# Designing a minibinder for a Kayfunavirus protein

The target is a PD(D/E)XK endonuclease domain-containing protein from Kayfunavirus.

Target sequence: MDQRGKNAIDGKSQHFTGAASELYVSYRLTAKGHQVFLPAFTQSKADLVVDIDGTLTRVQVKTGTKLKNCNSIQVRLGGCGKPTYSPGDIDLLAVVYQDCLWLIPFTEEVRVKTSMCINLTSDKKYGQFKQE

Starting minibinder: GRPLTRQERALLGLARAAFRRLERMGALEAYPELREFFRQAREIIRGAGRRRRAAEMLRAIRDPDFEFPPDPSVRALATVLHASLVDFLERRAQ

Computed backbone of the complex, before any changes:
Amino acid sequence: MDQRGKNAIDGKSQHFTGAASELYVSYRLTAKGHQVFLPAFTQSKADLVVDIDGTLTRVQVKTGTKLKNCNSIQVRLGGCGKPTYSPGDIDLLAVVYQDCLWLIPFTEEVRVKTSMCINLTSDKKYGQFKQE
Amino acid sequence: GRPLTRQERALLGLARAAFRRLERMGALEAYPELREFFRQAREIIRGAGRRRRAAEMLRAIRDPDFEFPPDPSVRALATVLHASLVDFLERRAQ
């Protein structure tokens, strides 16, 4: 009982949520038959690399945050009006919310954003990237 | 039985990673309602080379009777553990 509340209070829940999302994405890609490579230590923006039919793809994993009063999640990509990513940092953005996964091509349009929103039921722009 | 395929090895590796994380965060002690699931998961992970029991083990874990834990990290890791083991056993049982 108290251990669960204690873990939630001291902020370790946020770290484990990120690591859990990376393992979840790794599972989903593995289940599709793709080979996943995890970095031994942090050295770039990519959280993992996946081999998709012979093409090595740099993947950034982001956990979506549910927006209040609407059926959408927000994904942060940059801060203070400035994008975080340089060209060539990332090829694919993997967004996780609960058990949902989107695999979004990291195009120039996406790279320069500081945030994006995804409607959970009917997103016209990103819905096509939602994985079954 | 036959040797594990690359897919089976990867799924088992993911299950082990999720299980070790749940152990380190104390989830095995914190959620007694998941005790039987964790026992079954450990048995599958430790017995991964024994193909002849795969169908039996799959029937035991496929539809777990545990409730979704409220802690987001535990929920996510338990989901990865369960999904990886079910997928592993389905392939192993062919």

All structures and binding outcomes here are computed predictions, with no measurements behind them.

## The middle of binder helix 1

The first variant, M25L, is predicted to bind about as well as the starting design and is not kept. Leucine rests against target Phe16 just as methionine does, although the binder shifts. Either hydrophobic side chain seems to suit this aromatic ring.

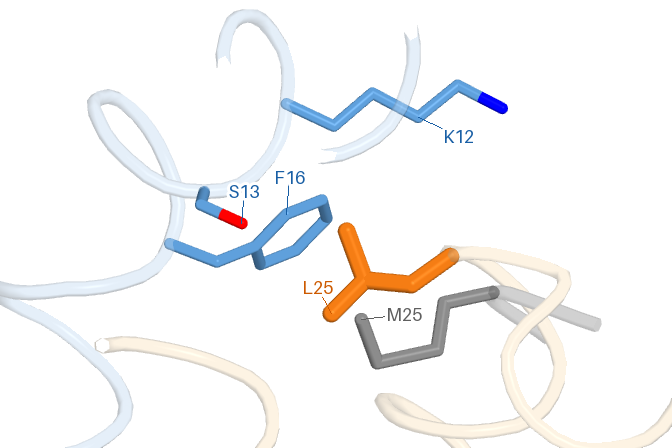
M25L, with the old side chain in gray, the new one in orange, and target Lys12, Ser13 and Phe16 in blue. Only one of the repeated predictions is pictured each time, with dashes for its possible hydrogen bonds; the text follows the consensus of the predictions, so the two can differ.

With A17V, the calculation again has no real preference, so alanine stays. The binder repositions, and valine meets the same target residue, Leu23. Its extra carbons find no new partner.

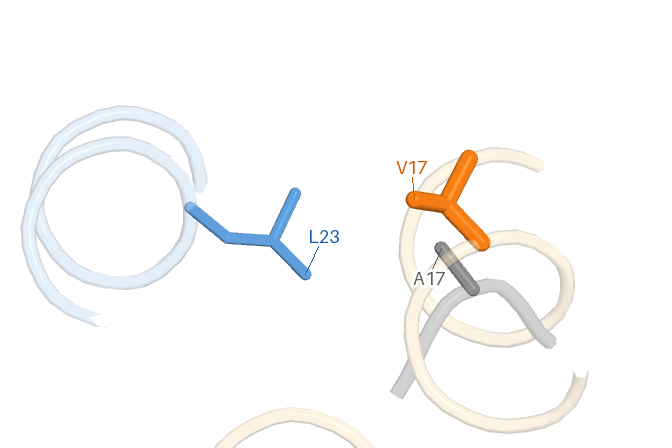
A17V beside target Leu23.

L14E is predicted to destabilize the complex and is dropped. Binder Leu14 lies against target Ser26, Tyr27 and Thr30. Glutamate keeps those neighbors and adds hydrogen bonds to the serine and threonine, but these probably do not repay the cost of pulling a charged group away from water.

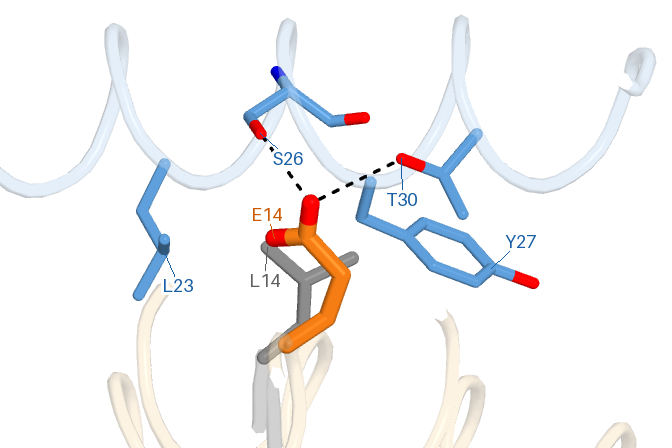
L14E among target Leu23, Ser26, Tyr27 and Thr30.

## The rim along binder helices 1 and 4

The pair A10E and R75N is disfavored by the calculation and discarded. On helix 1, binder Ala10 grazes target Thr30, and glutamate adds only glancing contact with His34 and Gln35. On helix 4, binder Arg75 has no lasting partner, while asparagine just brushes target Ala8. The cost may lie in the accompanying shift: binder Ala76 reaches target Phe16, but binder Met25 and Ser73 leave that ring, and Ser73 loses its hydrogen bond to the backbone of target Ser13.

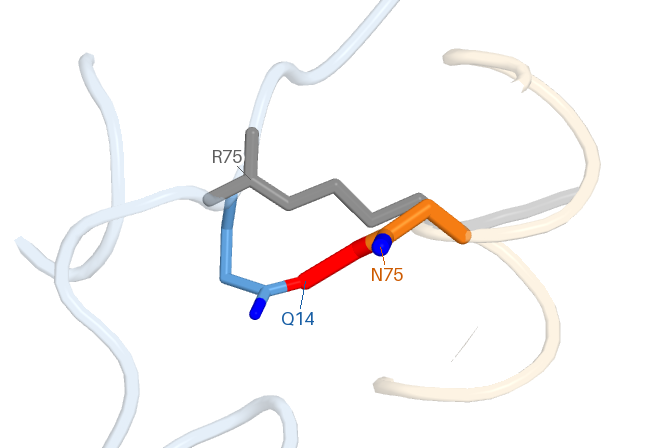
R75N near target Gln14, with the old binder overlaid on the new pose.

A variant combining S84W and D87M is predicted to bind far worse and is rejected. Both original helix 4 residues skim target Tyr27, with Asp87 also near target Ala31. Afterward, the binder cannot be placed reliably. Crowding by the larger side chains is plausible, but there are no dependable contacts to confirm it.

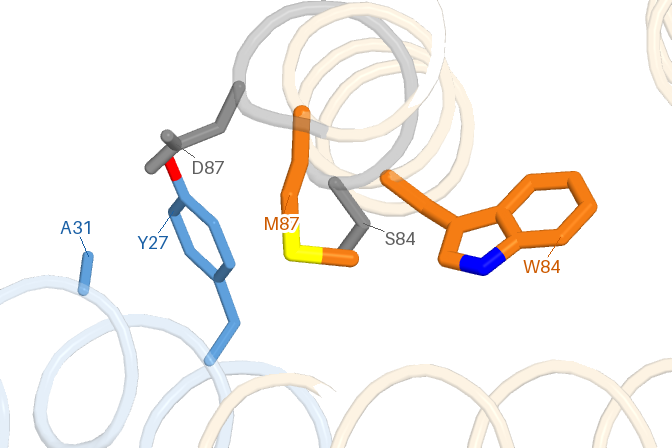
S84W and D87M overlaid on the earlier pose, beside target Tyr27 and Ala31.

Together, R6Y and R75H leave predicted binding about the same, and neither is retained. Near the start of helix 1, tyrosine settles against target Gln35, which arginine only grazed, while binder position 75 still has no regular partner. Binder Gln7 loses its hydrogen bond to the backbone of target Thr30, perhaps offsetting the new packing.

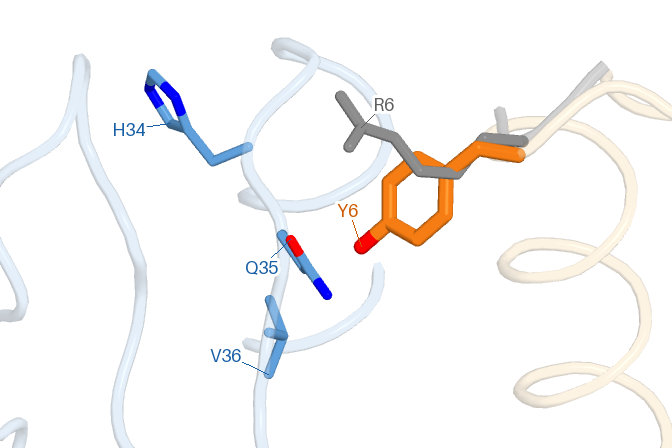
R6Y beside target His34, Gln35 and Val36.

## The central patch and the binder's loops

L14V with D71Y is predicted to stabilize the complex, making this the best design so far. Valine keeps leucine's contacts with target Ser26 and Tyr27 but gives up Thr30. In the loop before helix 4, binder Asp71 brushed target Ser13, whereas tyrosine finds no lasting partner.

As the binder shifts, its Asp87 meets target Tyr27 and its Arg91 hydrogen-bonds to the backbone of target Ala31, while its Ser73 loses hydrogen bonds to target Ser13 and Thr17. A smaller hydrophobic residue at position 14 may let the helices settle differently, but the two replacements cannot be credited separately.

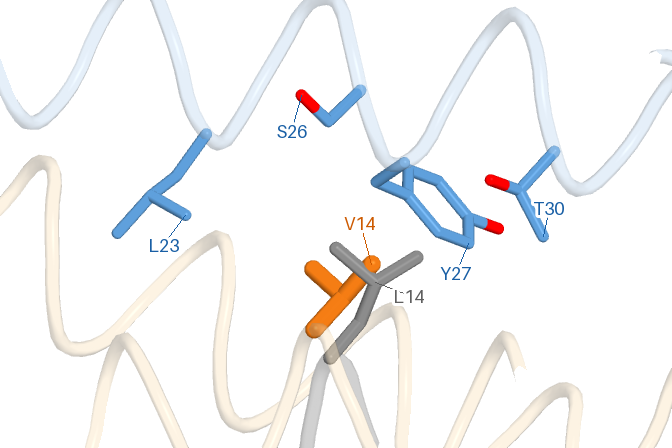
L14V among target Leu23, Ser26, Tyr27 and Thr30.

Made on this new design, Y31A is essentially neutral in the calculation and is left behind. Neither side chain at this binder loop position consistently reaches the target, so removing the ring appears to cost little.

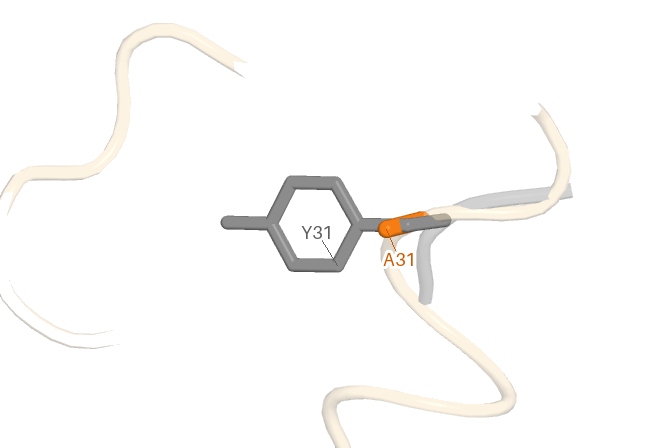
Y31A with the old binder overlaid on the new pose and no target residue close enough to show.

The calculation favors A76L, which joins the best design so far. Alanine on helix 4 scarcely reaches target Ala20, while leucine fits against both Ala20 and Tyr24. The longer side chain probably buries hydrophobic surface that alanine left uncovered.

The binder also moves. Its Ala30 meets target Ile9, and its Ser73 lies against target Ser13, restoring the backbone hydrogen bond there. Binder Val14 parts from target Ser26, and binder Asp87 from target Tyr27.

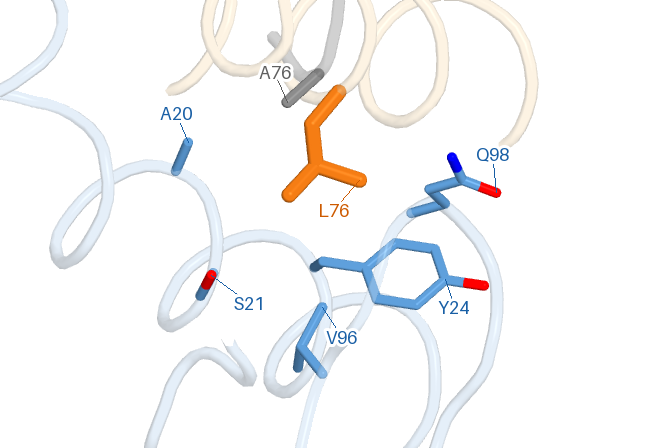
A76L with target Ala20, Ser21, Tyr24, Val96 and Gln98.

## Around target Ser13, Phe16 and Ala20

With R21V and Y71E, the design is predicted to bind better again, and both replacements carry forward. On helix 1, binder Arg21 lay along target Ala19 and Leu23; valine instead meets target Phe16, as binder Arg24 now does. Binder Tyr71, which by now rests on target Asp10, gives way to a glutamate that hydrogen-bonds to target Ser13. Binder Tyr31 loses contact with target Lys6. The gain could come from covering the aromatic ring, from the new polar contact, or from both.

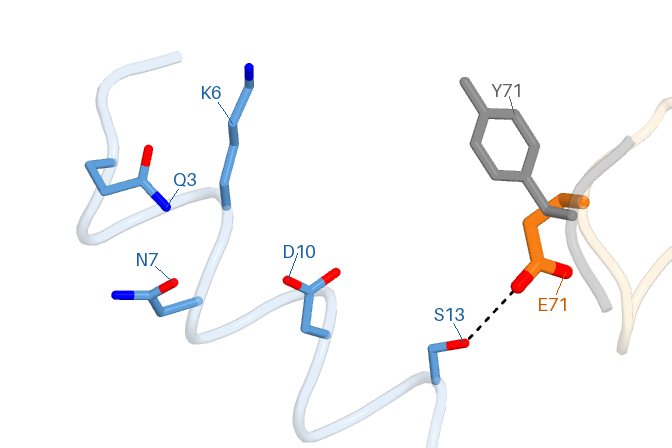
Y71E with target Gln3, Lys6, Asn7, Asp10 and Ser13.

Combining F38M and S73I is predicted to destabilize the complex, so both are dropped. Binder position 38, on helix 2, has no regular target partner either way. On helix 4, isoleucine presses against target Ser13, Phe16 and Thr17 but lacks the hydroxyl of serine, and the hydrogen bond to Thr17 disappears. Binder Arg24 also leaves target Phe16. These losses may explain the result, though F38M could also disturb the binder's own packing.

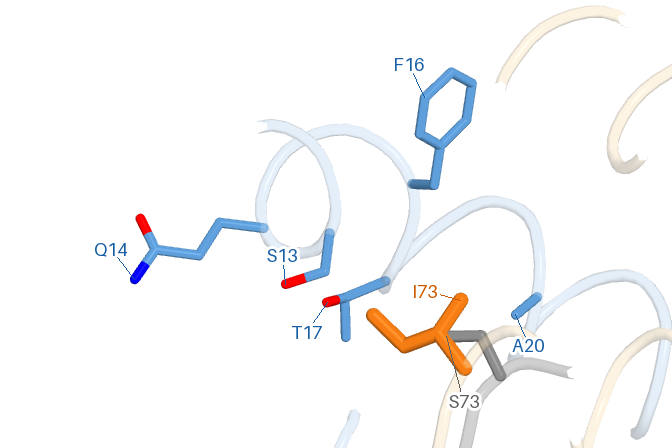
S73I among target Ser13, Gln14, Phe16, Thr17 and Ala20.

E71K plus L76H is strongly disfavored by the calculation and goes no further. Lysine loses glutamate's hydrogen bond to target Ser13, histidine loses leucine's packing with target Ala20 and Tyr24, and binder Arg24 slips off target Phe16. Since A76L helped on its own, putting a more polar ring there probably accounts for part of the drop.

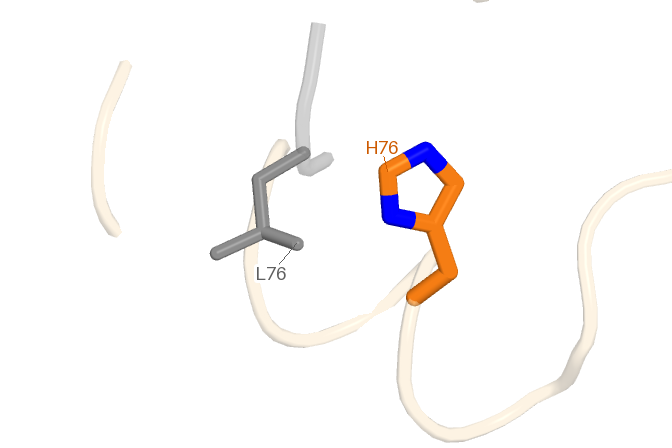
L76H with the old binder overlaid on the new pose and no target residue near enough to draw.

## Target Leu23 to Tyr27 and the outlying binder loops

S84A makes little difference to predicted binding, and serine stays. On helix 4, binder Ser84 now sits against target Tyr27, and alanine does the same, while binder Tyr31 regains target Lys6. The hydroxyl seems dispensable here.

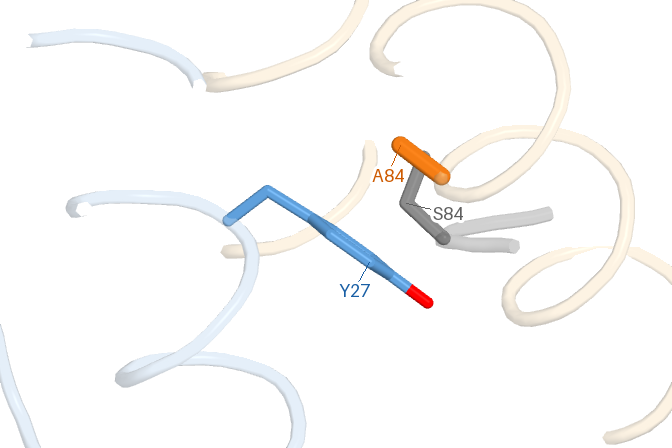
S84A beside target Tyr27.

The loop replacements A30R and P70D are neither favored nor disfavored, and are not adopted. Binder Ala30 no longer has a consistent partner, and the arginine variant adds a backbone hydrogen bond with target Arg4. Binder position 70 stays unengaged. A peripheral hydrogen bond may be worth little when water can supply a similar one.

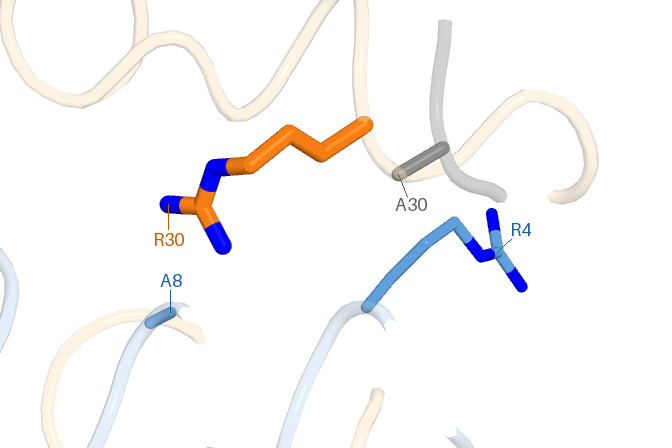
A30R near target Arg4 and Ala8.

Pairing S73I with V80A is predicted to destabilize the complex greatly, and the variant is discarded. Isoleucine again trades the hydrogen bond to target Thr17 for packing. Farther along helix 4, binder Val80 spans target Leu23 and Tyr24, but alanine reaches only Tyr24. Binder Val14 regains target Ser26, which evidently does not compensate. The steeper drop than in the other S73I variant suggests that valine's bulk matters, although V80A is not tested alone.

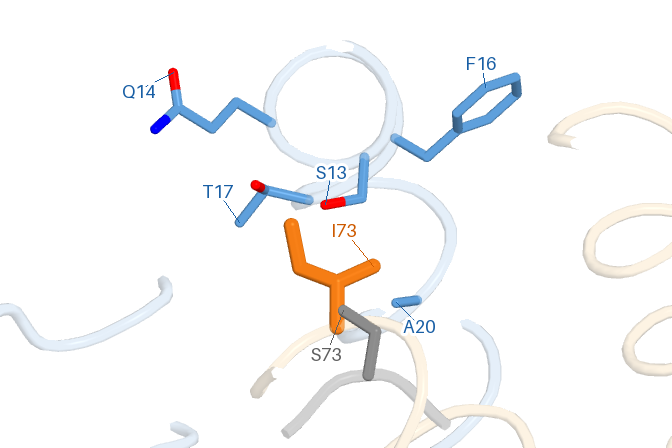
S73I with target Ser13, Gln14, Phe16, Thr17 and Ala20.

A17R with A83G is predicted to bind about as well as the best design so far, which stays unchanged. Arginine keeps alanine's contact with target Leu23 and extends to Leu38, presumably using its hydrocarbon stem. On helix 4, glycine exchanges alanine's packing against target Tyr27 for a backbone hydrogen bond. Binder Leu11 leaves that tyrosine, while binder Val80 meets it and Asp87 hydrogen-bonds to it. Binder Val14 also reaches target Thr30. The gains and losses appear to balance.

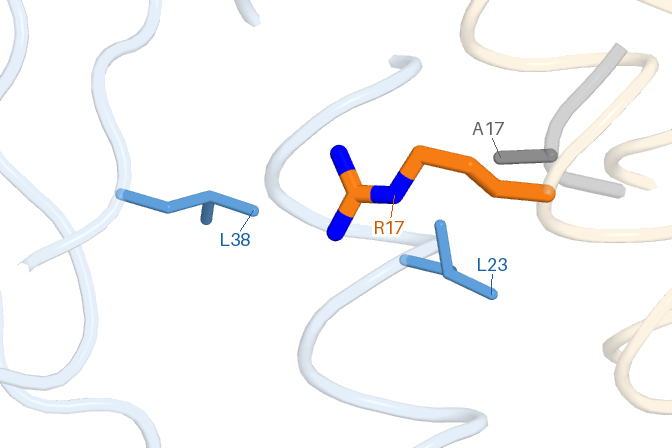
A17R beside target Leu23 and Leu38.

On its own, A30R leaves the predicted stability of the complex much the same and is not kept. Neither alanine nor arginine holds a target contact this time, so the earlier bond to target Arg4 looks incidental. Binder Glu71 also loses its hydrogen bond to target Ser13, suggesting that this bond is not essential.

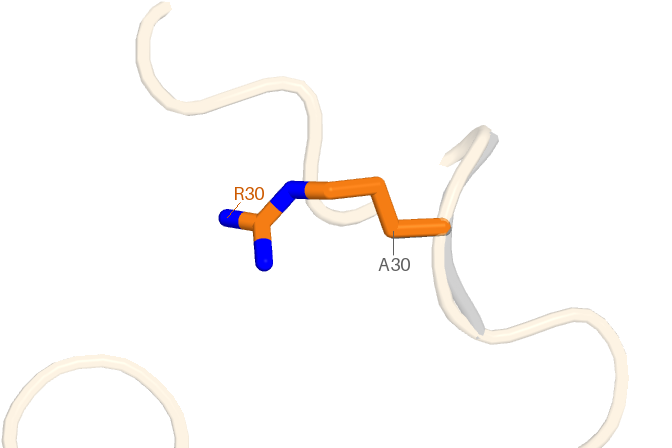
A30R, with no target residue close enough to show.

## What this target wants from a binder

The best design overall carries L14V, R21V, D71E (by way of tyrosine) and A76L. It is predicted to bind far better than the starting design, and its interface is modelled with confidence.

Final sequence: GRPLTRQERALLGVARAAFRVLERMGALEAYPELREFFRQAREIIRGAGRRRRAAEMLRAIRDPDFEFPPEPSVRLLATVLHASLVDFLERRAQ

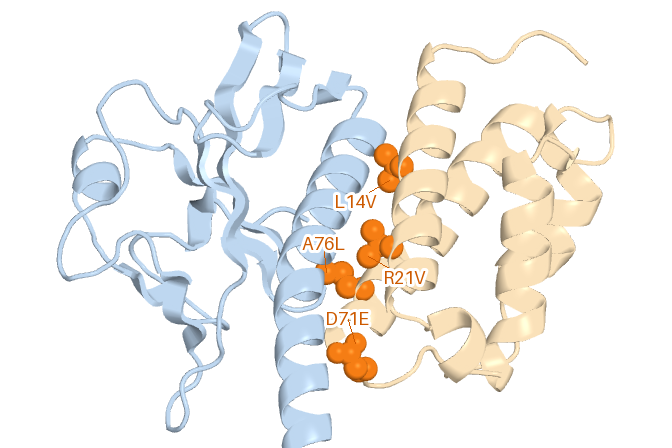
The final complex, with the target in pale blue, the binder in pale orange and side chains that differ from the start as orange spheres.

The predictions favor a mostly hydrophobic face, built from binder helices 1 and 4, covering the target's helical stripe of Phe16, Ala20, Leu23, Tyr24 and Tyr27. At its center, binder Leu76, Leu77 and Val80 supply branched aliphatic side chains, with the clearest evidence for leucine at 76. Binder Val21, Arg24 and Met25 surround target Phe16, and leucine serves about equally at 25. Binder Leu11, Val14, Ala83 and Ser84 enclose target Tyr27, with either serine or alanine acceptable at 84. Binder position 17, over target Leu23, tolerates several sizes.

Polar residues flank this face: binder Gln7 hydrogen-bonds to the backbone of target Thr30, binder Ser73 to target Thr17 and, less critically, binder Glu71 to target Ser13.

The predictions argue against glutamate at binder position 14, even with its added hydrogen bonds. On evidence from paired replacements only, they also discourage isoleucine at 73, histidine at 76, alanine at 80, and bulky residues at 84 and 87 together. Overall, they favor filling out the central hydrophobic patch over adding contacts at the rim.